# Side-chain replacements in a nanobody against an archaeal HK97 gp10 family phage protein

## The starting interface

The starting design was a nanobody (VHH) modelled against an HK97 gp10 family phage protein from Archaea. All structures and binding outcomes described here were computed, and none came from an assay.

Target sequence: MYNWEDRVFRYGRGKIMISAETFRDAYRIIKESARNGNYIYYSEVMDKLKRLGHRKINRGTIGGIVGEVSIMVANSTNPSVYPSAIVVKKNSIEPGKGFWGLDRGTNPPSMVPPDKRREALSEYQETVFSRVDEW

Starting nanobody: QVQLQESGGGLVQPGGSLRLSCAASGRTDGILTMSWFRQAPGKEREFVATAYWDDGSIFYADSVQGRFTVSRDNAKNTVYLQMNSLKPEDTAVYYCAIVKLNDEGRPRFYWGQGTQVTVSS

Here is the predicted structure of the unmutated complex.
């Protein structure tokens, strides 16, 4: 029940437009993984989006795509849930650096000092799974 | 598949101590973290402590810092939570949880059944 919108991301002087449908499908992919109790790799989200026919899916754009999912969900949940917390680098339980730049919601990751991130990460991830029926 | 069993819960007076155990059995390879969470009635499950397997670092929620200590017995695949100076606010079901790689190489949470801790006069 989210109103996804097209977004333009800027990279230096260039622009990349990502469609509302891409964010909606990324949300559904992350939500399905969360319902099954699974973390999901960035590469898996990219592969699934490509199989659905989405364009401009690459290492340069995927962080923004999953970040937008978290912004939308965090603004609509209280306390905020950040689904991209479970989108992780291969062979790791850590999200990319972009996760710690998220600045929306009631408990934004951007407010967590670098030396506290491992401490905070466990709760961000657990709430994605435990509150999956709320987001 | 991995199985987690908590034990050591019970009824204790304020200021008392308890030691919780979490024994892992079955598929115990590929552990990335072990954590304690707790859930009081009518509240959301909350973080208590996490131990990271890669460097052995341990982190605690502010509400338990200095009162609770995590330790490991690698020979027995067991993690302990030593709880001292217990308060009524510590009353909850305590869950052991691990994140480990599943058979597909993907991290996944696995949860124990929980053990009740009640701190009451």
């Amino acid at each position: 029940m989210y109103n996804w919108e097209d977004r333009v991301f800027r990279y230096g002087r260039g622009k990349i437009m990502i469609s509302a449908e891409t964010f909606r499908d990324a949300y559904r992919i992350i939500k399905e993984s969360a319902r099954n109790g699974n973390y999901i790799y960035y590469s898996e989200v990219m592969d699934k989006l490509k199989r659905l026919g989405h364009r401009k899916i690459n290492r340069g754009t995927i962080g923004g795509i999953v970040g937008e999912v978290s912004i939308m969900v965090a603004n609509s949940t209280n306390p905020s849930v950040y689904p991209s917390a479970i989108v992780v680098k291969k062979n790791s339980i850590e999200p990319g650096k972009g996760f710690w730049g998220l600045d929306r919601g009631t408990n934004p990751p951007s407010m967590v000092p670098p030396d506290k991130r491992r401490e905070a990460l466990s709760e961000y991830q657990e709430t994605v799974f435990s509150r999956v029926d709320e987001w | 598949q991995v199985q987690l069993q908590e034990s050591g819960g019970g009824l204790v007076q304020p200021g008392g101590s308890l030691r919780l155990s979490c024994a892992a059995s079955g598929r115990t390879d590929g552990i990335l973290t072990m954590s304690w969470f707790r859930q009081a009635p009518g509240k959301e499950r909350e973080f208590v402590a996490t131990a990271y397997w890669d460097d052995g670092s341990i982190f605690y929620a502010d509400s338990v810092q200095g009162r609770f200590t995590v330790s490991r017995d690698n020979a027995k695949n067991t993690v302990y939570l030593q709880m001292n100076s217990l308060k009524p606010e510590d009353t909850a079901v305590y869950y052991c949880a691990i994140v480990k790689l599943n058979d597909e190489g993907r991290p996944r949470f696995y949860w124990g059944q929980g053990t009740q801790v009640t701190v009451s006069s």

Residues are numbered sequentially along each chain, not by an antibody scheme. The binder's CDR3 lay along the target loop carrying N38, Y39 and Y41, while CDR1 touched target I93. CDR2 surrounded target R118 with two aromatic rings and two aspartates, and framework side chains covered target E119, S122, E123 and E126. Each mutant was built on and compared with the best design so far, termed the reference.

## The CDR loops around target Y39 and I93

Engineered into the starting design, P107Q greatly loosened predicted binding. This CDR3 proline had nestled against target Y39, Y41 and I93 and shared a main-chain hydrogen bond with Y39. The mutant could not be placed reliably on the target. The ring probably supplied both a compact nonpolar surface and a stiffened backbone, which flexible, polar glutamine would not.

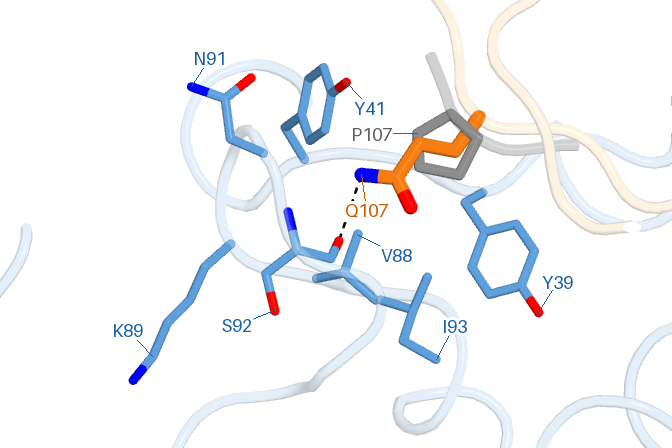
Binder P107Q is shown with the old side chain in gray, the new one in orange, and target residues including Y39, Y41 and I93 in blue. The close-ups each come from a single predicted structure, whose polar contacts are dashed; some don't hold up in repeat predictions, and the text doesn't count them.

Were the binder to take on Y52L/N102D, the predicted result would be a large loss of binding. In CDR2, Y52 had contacted target I93 and R118 and hydrogen-bonded to the R118 backbone, whereas N102 in CDR3 only grazed target N38. No dependable binding mode emerged. Losing the tyrosine seemed the likelier cause, but the two replacements were not separated.

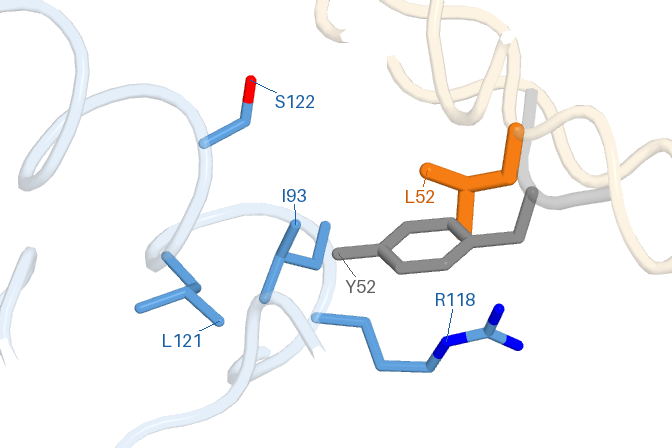
Binder Y52L is shown with target I93, R118, L121 and S122.

Against the reference, F109L was predicted to make a better binder. The CDR3 phenylalanine had rested against target Y39 and F129. Leucine gave up Y39, kept F129 and gained a main-chain hydrogen bond to target G37, suggesting that a smaller side chain let the two backbones approach. F109L was carried forward.

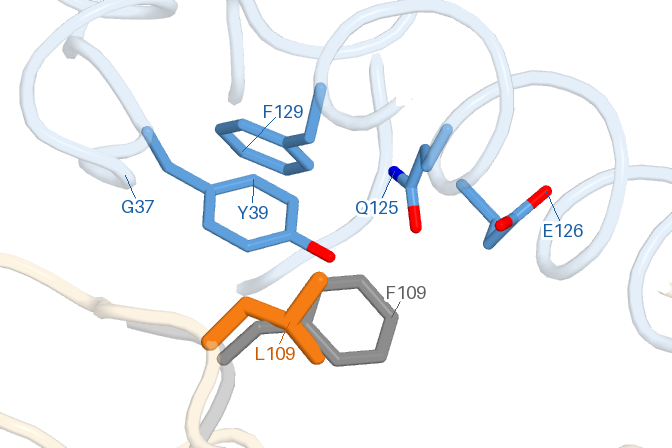
Binder F109L is shown with target residues including G37, Y39 and F129.

Introduced into the new reference, L32F tightened modelled binding and was also retained. Leucine in CDR1 had reached only target I93, while phenylalanine spread across N91, S92 and I93. This broader coverage apparently outweighed the loss of contacts from binder T33 and Y52 to I93, and of a backbone hydrogen bond from binder F47 to target E123.

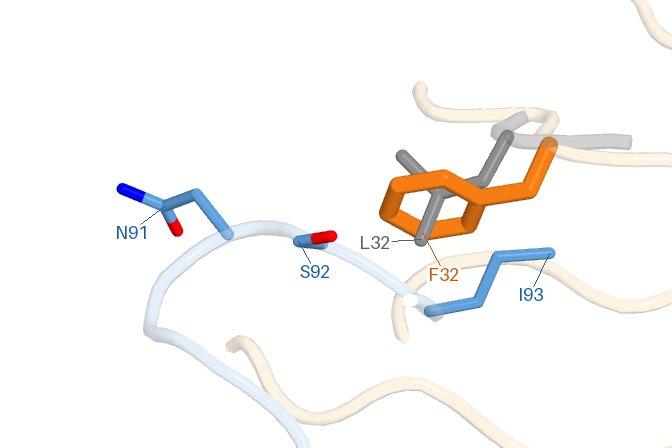
Binder L32F is shown beside target N91, S92 and I93.

With F59L/V99L, a large loss of binding was predicted. In CDR2, L59 still touched target R118 and E119, and in CDR3, L99 added target I93 to the existing Y39 contact. Elsewhere, binder T50 and Y52 lost their hydrogen bonds to target S122 and R118, and binder L109 left target F129. The pair may have shifted how the whole nanobody sat.

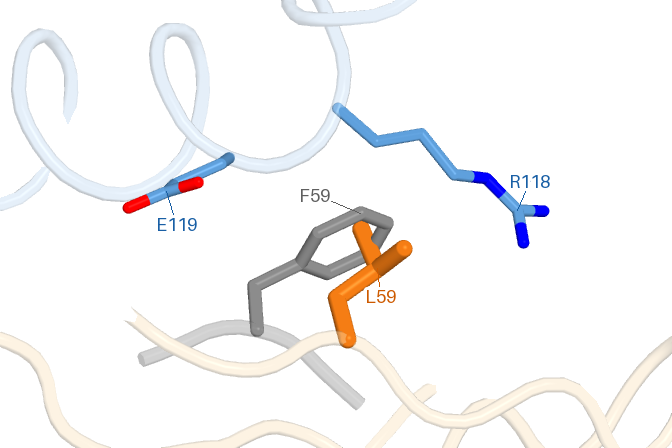
Binder F59L is shown with target R118 and E119.

Relative to the reference, V99I/G105R was predicted to give a poorer binder. Isoleucine likewise reached target I93 as well as Y39. Arginine at CDR3 position 105 kept glycine's backbone hydrogen bond to target Y41 but added no contact, and the bond from binder T50 to target S122 disappeared.

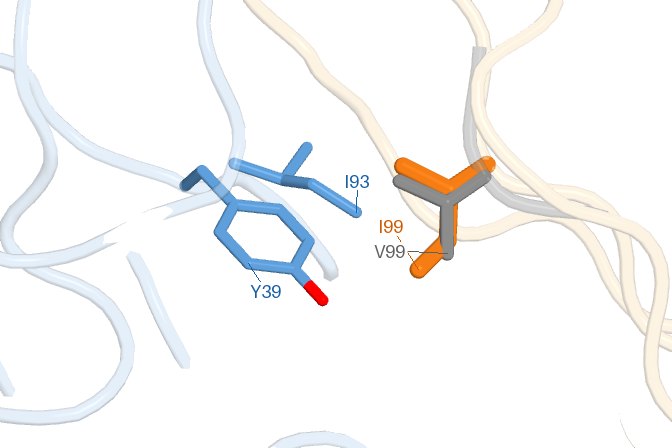
Binder V99I, from the double mutant, is shown with target Y39 and I93.

On its own, V99I also loosened predicted binding, so G105R was not needed to explain the preceding decline. The extra contact with target I93 appeared again, and the contacts alone did not account for the result. Possibly, anything larger than valine crowded the space beside target Y39.

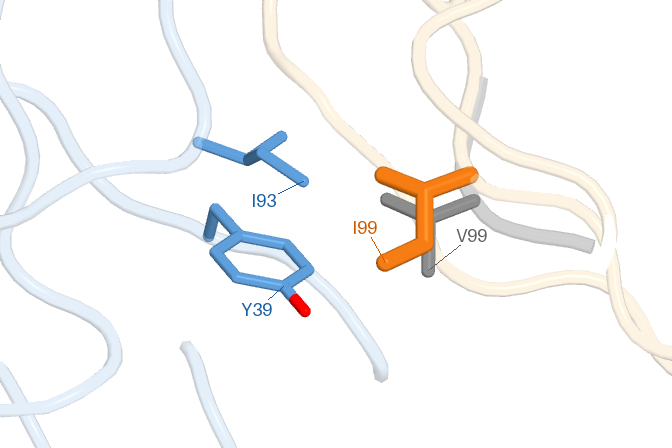
The single binder replacement V99I is shown with target Y39 and I93.

Were the reference to acquire G105A/R108K, little change in binding would be expected. Alanine preserved the backbone bond to target Y41. In CDR3, R108 had hydrogen-bonded to target N38 and the N36 backbone, whereas lysine merely brushed that region, and binder T50 again lost its bond. These interactions appeared dispensable, unless alanine compensated for them. Neither replacement was kept.

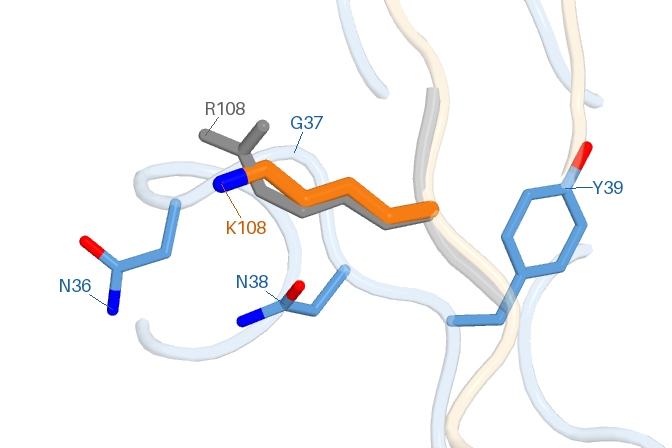
Binder R108K is shown with target N36, G37, N38 and Y39.

## CDR2 around target R118

Against the reference, Y52R was predicted to leave binding about the same and was not adopted. Arginine still lay against target R118 but lost tyrosine's hydrogen bond to its backbone, and the T50 bond was lost too. A new salt bridge to target E94 may have offset these losses and two like-charge approaches, binder R52 to R118 and binder D54 to E94.

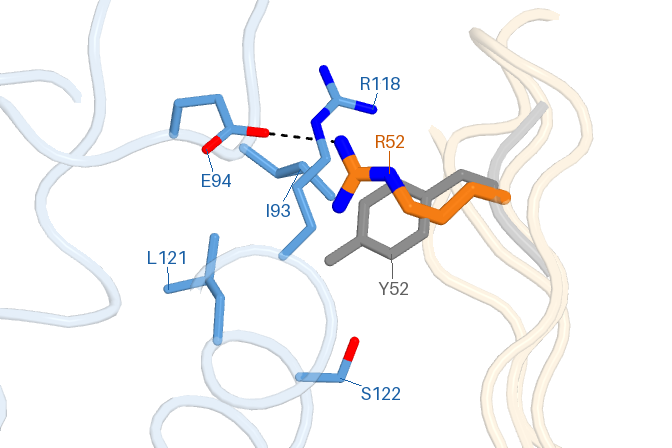
Binder Y52R is shown with target residues including E94, R118 and S122.

Built into the reference, D54L/S57Y roughly preserved computed binding. Leucine forfeited the aspartate's salt bridge to target R118 and found no stable partner, while tyrosine leaned on R118, which serine had scarcely reached. Binder F59 gained contact with target S122, but binder T50 and W111 lost theirs with S122 and E126. Aromatic packing may have substituted for charge pairing, and the reference stood.

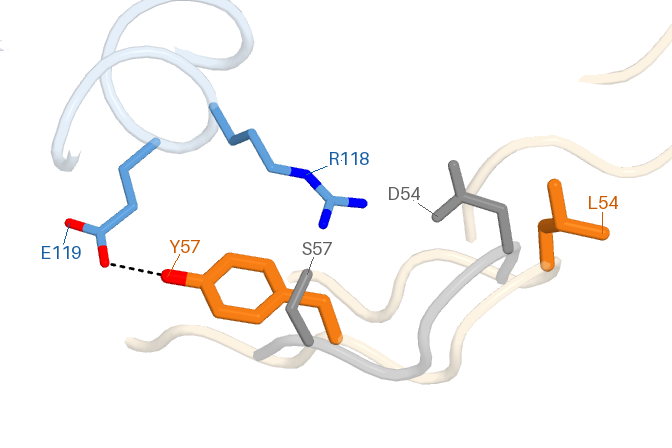
Binder S57Y and D54L are shown with target R118 and E119.

Were the binder to take on D55N, essentially no change in binding would be expected. The salt bridge to target R118 became a hydrogen bond, so a neutral polar partner seemed sufficient while binder D54 remained nearby. This replacement was not carried forward.

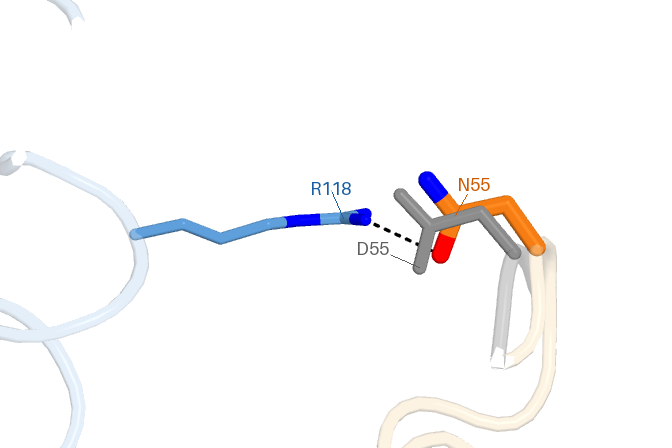
Binder D55N is shown beside target R118.

## CDR2 and CDR3 across the target's helical face and loop

F59Y/L109I was predicted to make a better binder and became the reference. Tyrosine kept phenylalanine's contacts with target R118 and E119, while adding a hydroxyl plausibly suited to those charged neighbors. Isoleucine retained the bond to target G37 and the contact with F129, and additionally packed against G37. This mutant alone could not apportion the gain.

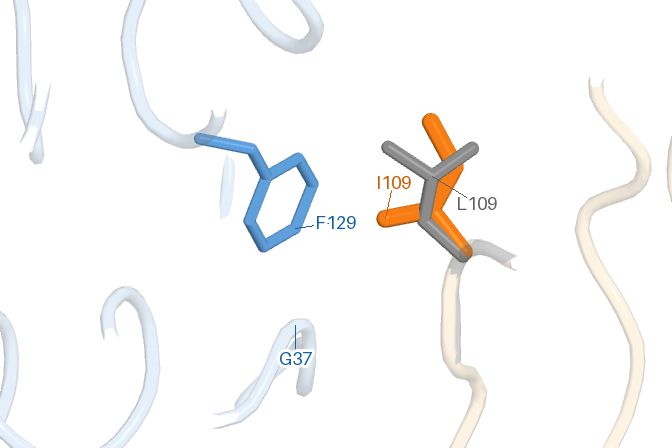
Binder L109I is shown with target G37 and F129.

Engineered into this reference, Y59E weakened predicted binding. Glutamate still touched target R118 but exchanged ring packing on target E119 for a like-charge approach. Repulsion and the missing ring probably outweighed new hydrogen bonds from the binder's F47 backbone to target E123 and from binder Y52 to target S122.

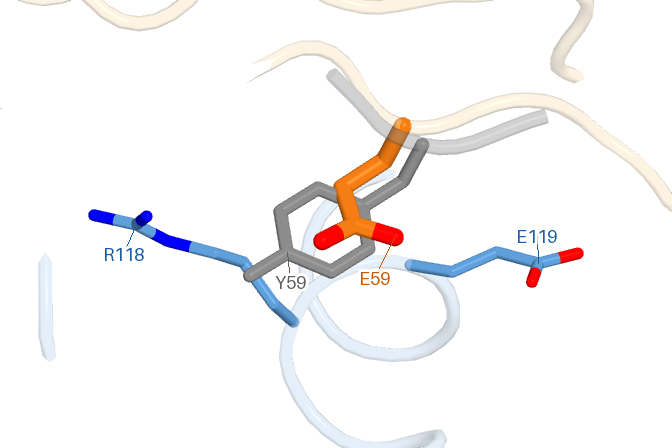
Binder Y59E is shown with target R118 and E119.

With the reversion I109L, no appreciable change in binding was predicted. Binder residues 108 and 109 stopped packing on target G37, but the main-chain bond and the contact with target F129 survived. This pointed to F59Y as the likelier source of the earlier gain. The reference kept I109.

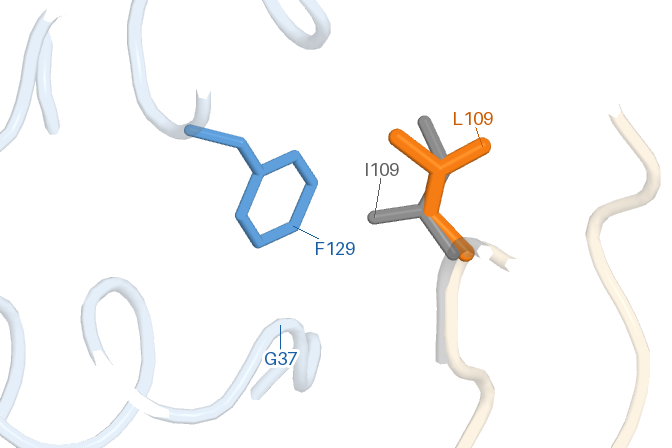
Binder I109L is shown with target G37 and F129.

Against the reference, Y52Q/G105P was predicted to yield a far poorer binder, whose position on the target was uncertain. Binder Y52 had held target R118 through packing and a hydrogen bond, and the G105 backbone had bonded to target Y41. Glutamine removes the ring, while proline restricts the backbone and lacks an amide hydrogen, so either could have been responsible.

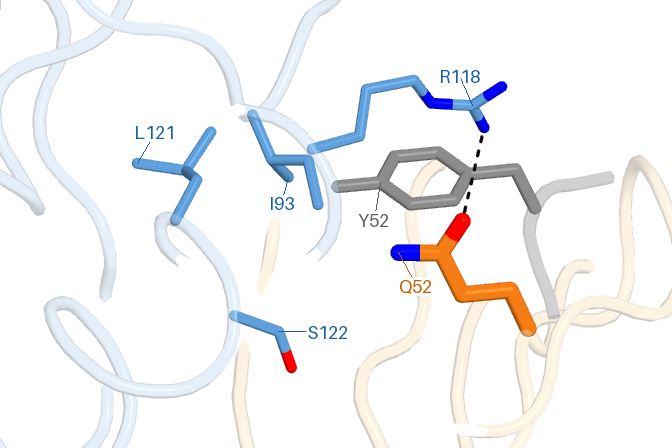
Binder Y52Q is shown with target I93, R118, L121 and S122.

## The complete interface

The best design carried L32F/F59Y/F109I. It was predicted to bind far better than the starting design, through a confidently modelled interface.

Final nanobody: QVQLQESGGGLVQPGGSLRLSCAASGRTDGIFTMSWFRQAPGKEREFVATAYWDDGSIYYADSVQGRFTVSRDNAKNTVYLQMNSLKPEDTAVYYCAIVKLNDEGRPRIYWGQGTQVTVSS

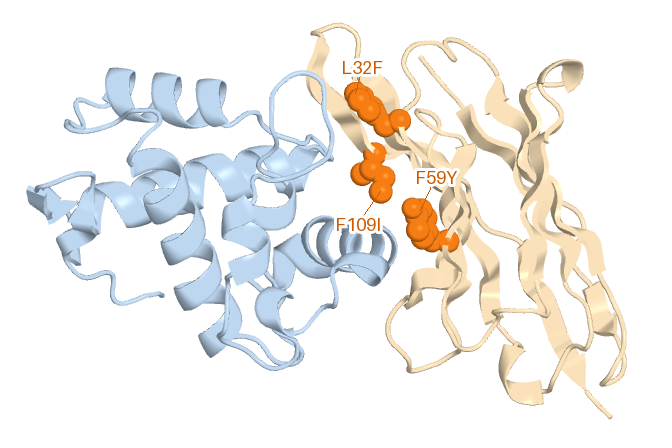
The final complex is shown with the target in pale blue, the binder in pale orange, and side chains differing from the start as orange spheres.

Against the target's loops, the predictions favored a binder with phenylalanine at 32 to cover N91 to I93, and proline at 107 and compact valine at 99 against Y39. At 109, they favored leucine or isoleucine, which touched target F129 while allowing backbone pairing with G37. Over target R118 and E119, they favored an aromatic residue at 59, probably tyrosine. Position 52 accepted tyrosine or arginine, and mutants lacking one of the two salt bridges to R118 were tolerated.

The predictions argued against enlarging residue 99, placing glutamine at 107 or putting an acid at 59. Leucine or glutamine at 52, leucine at 59, aspartate at 102 and proline at 105 were also suspect, although each was seen only in a double mutant.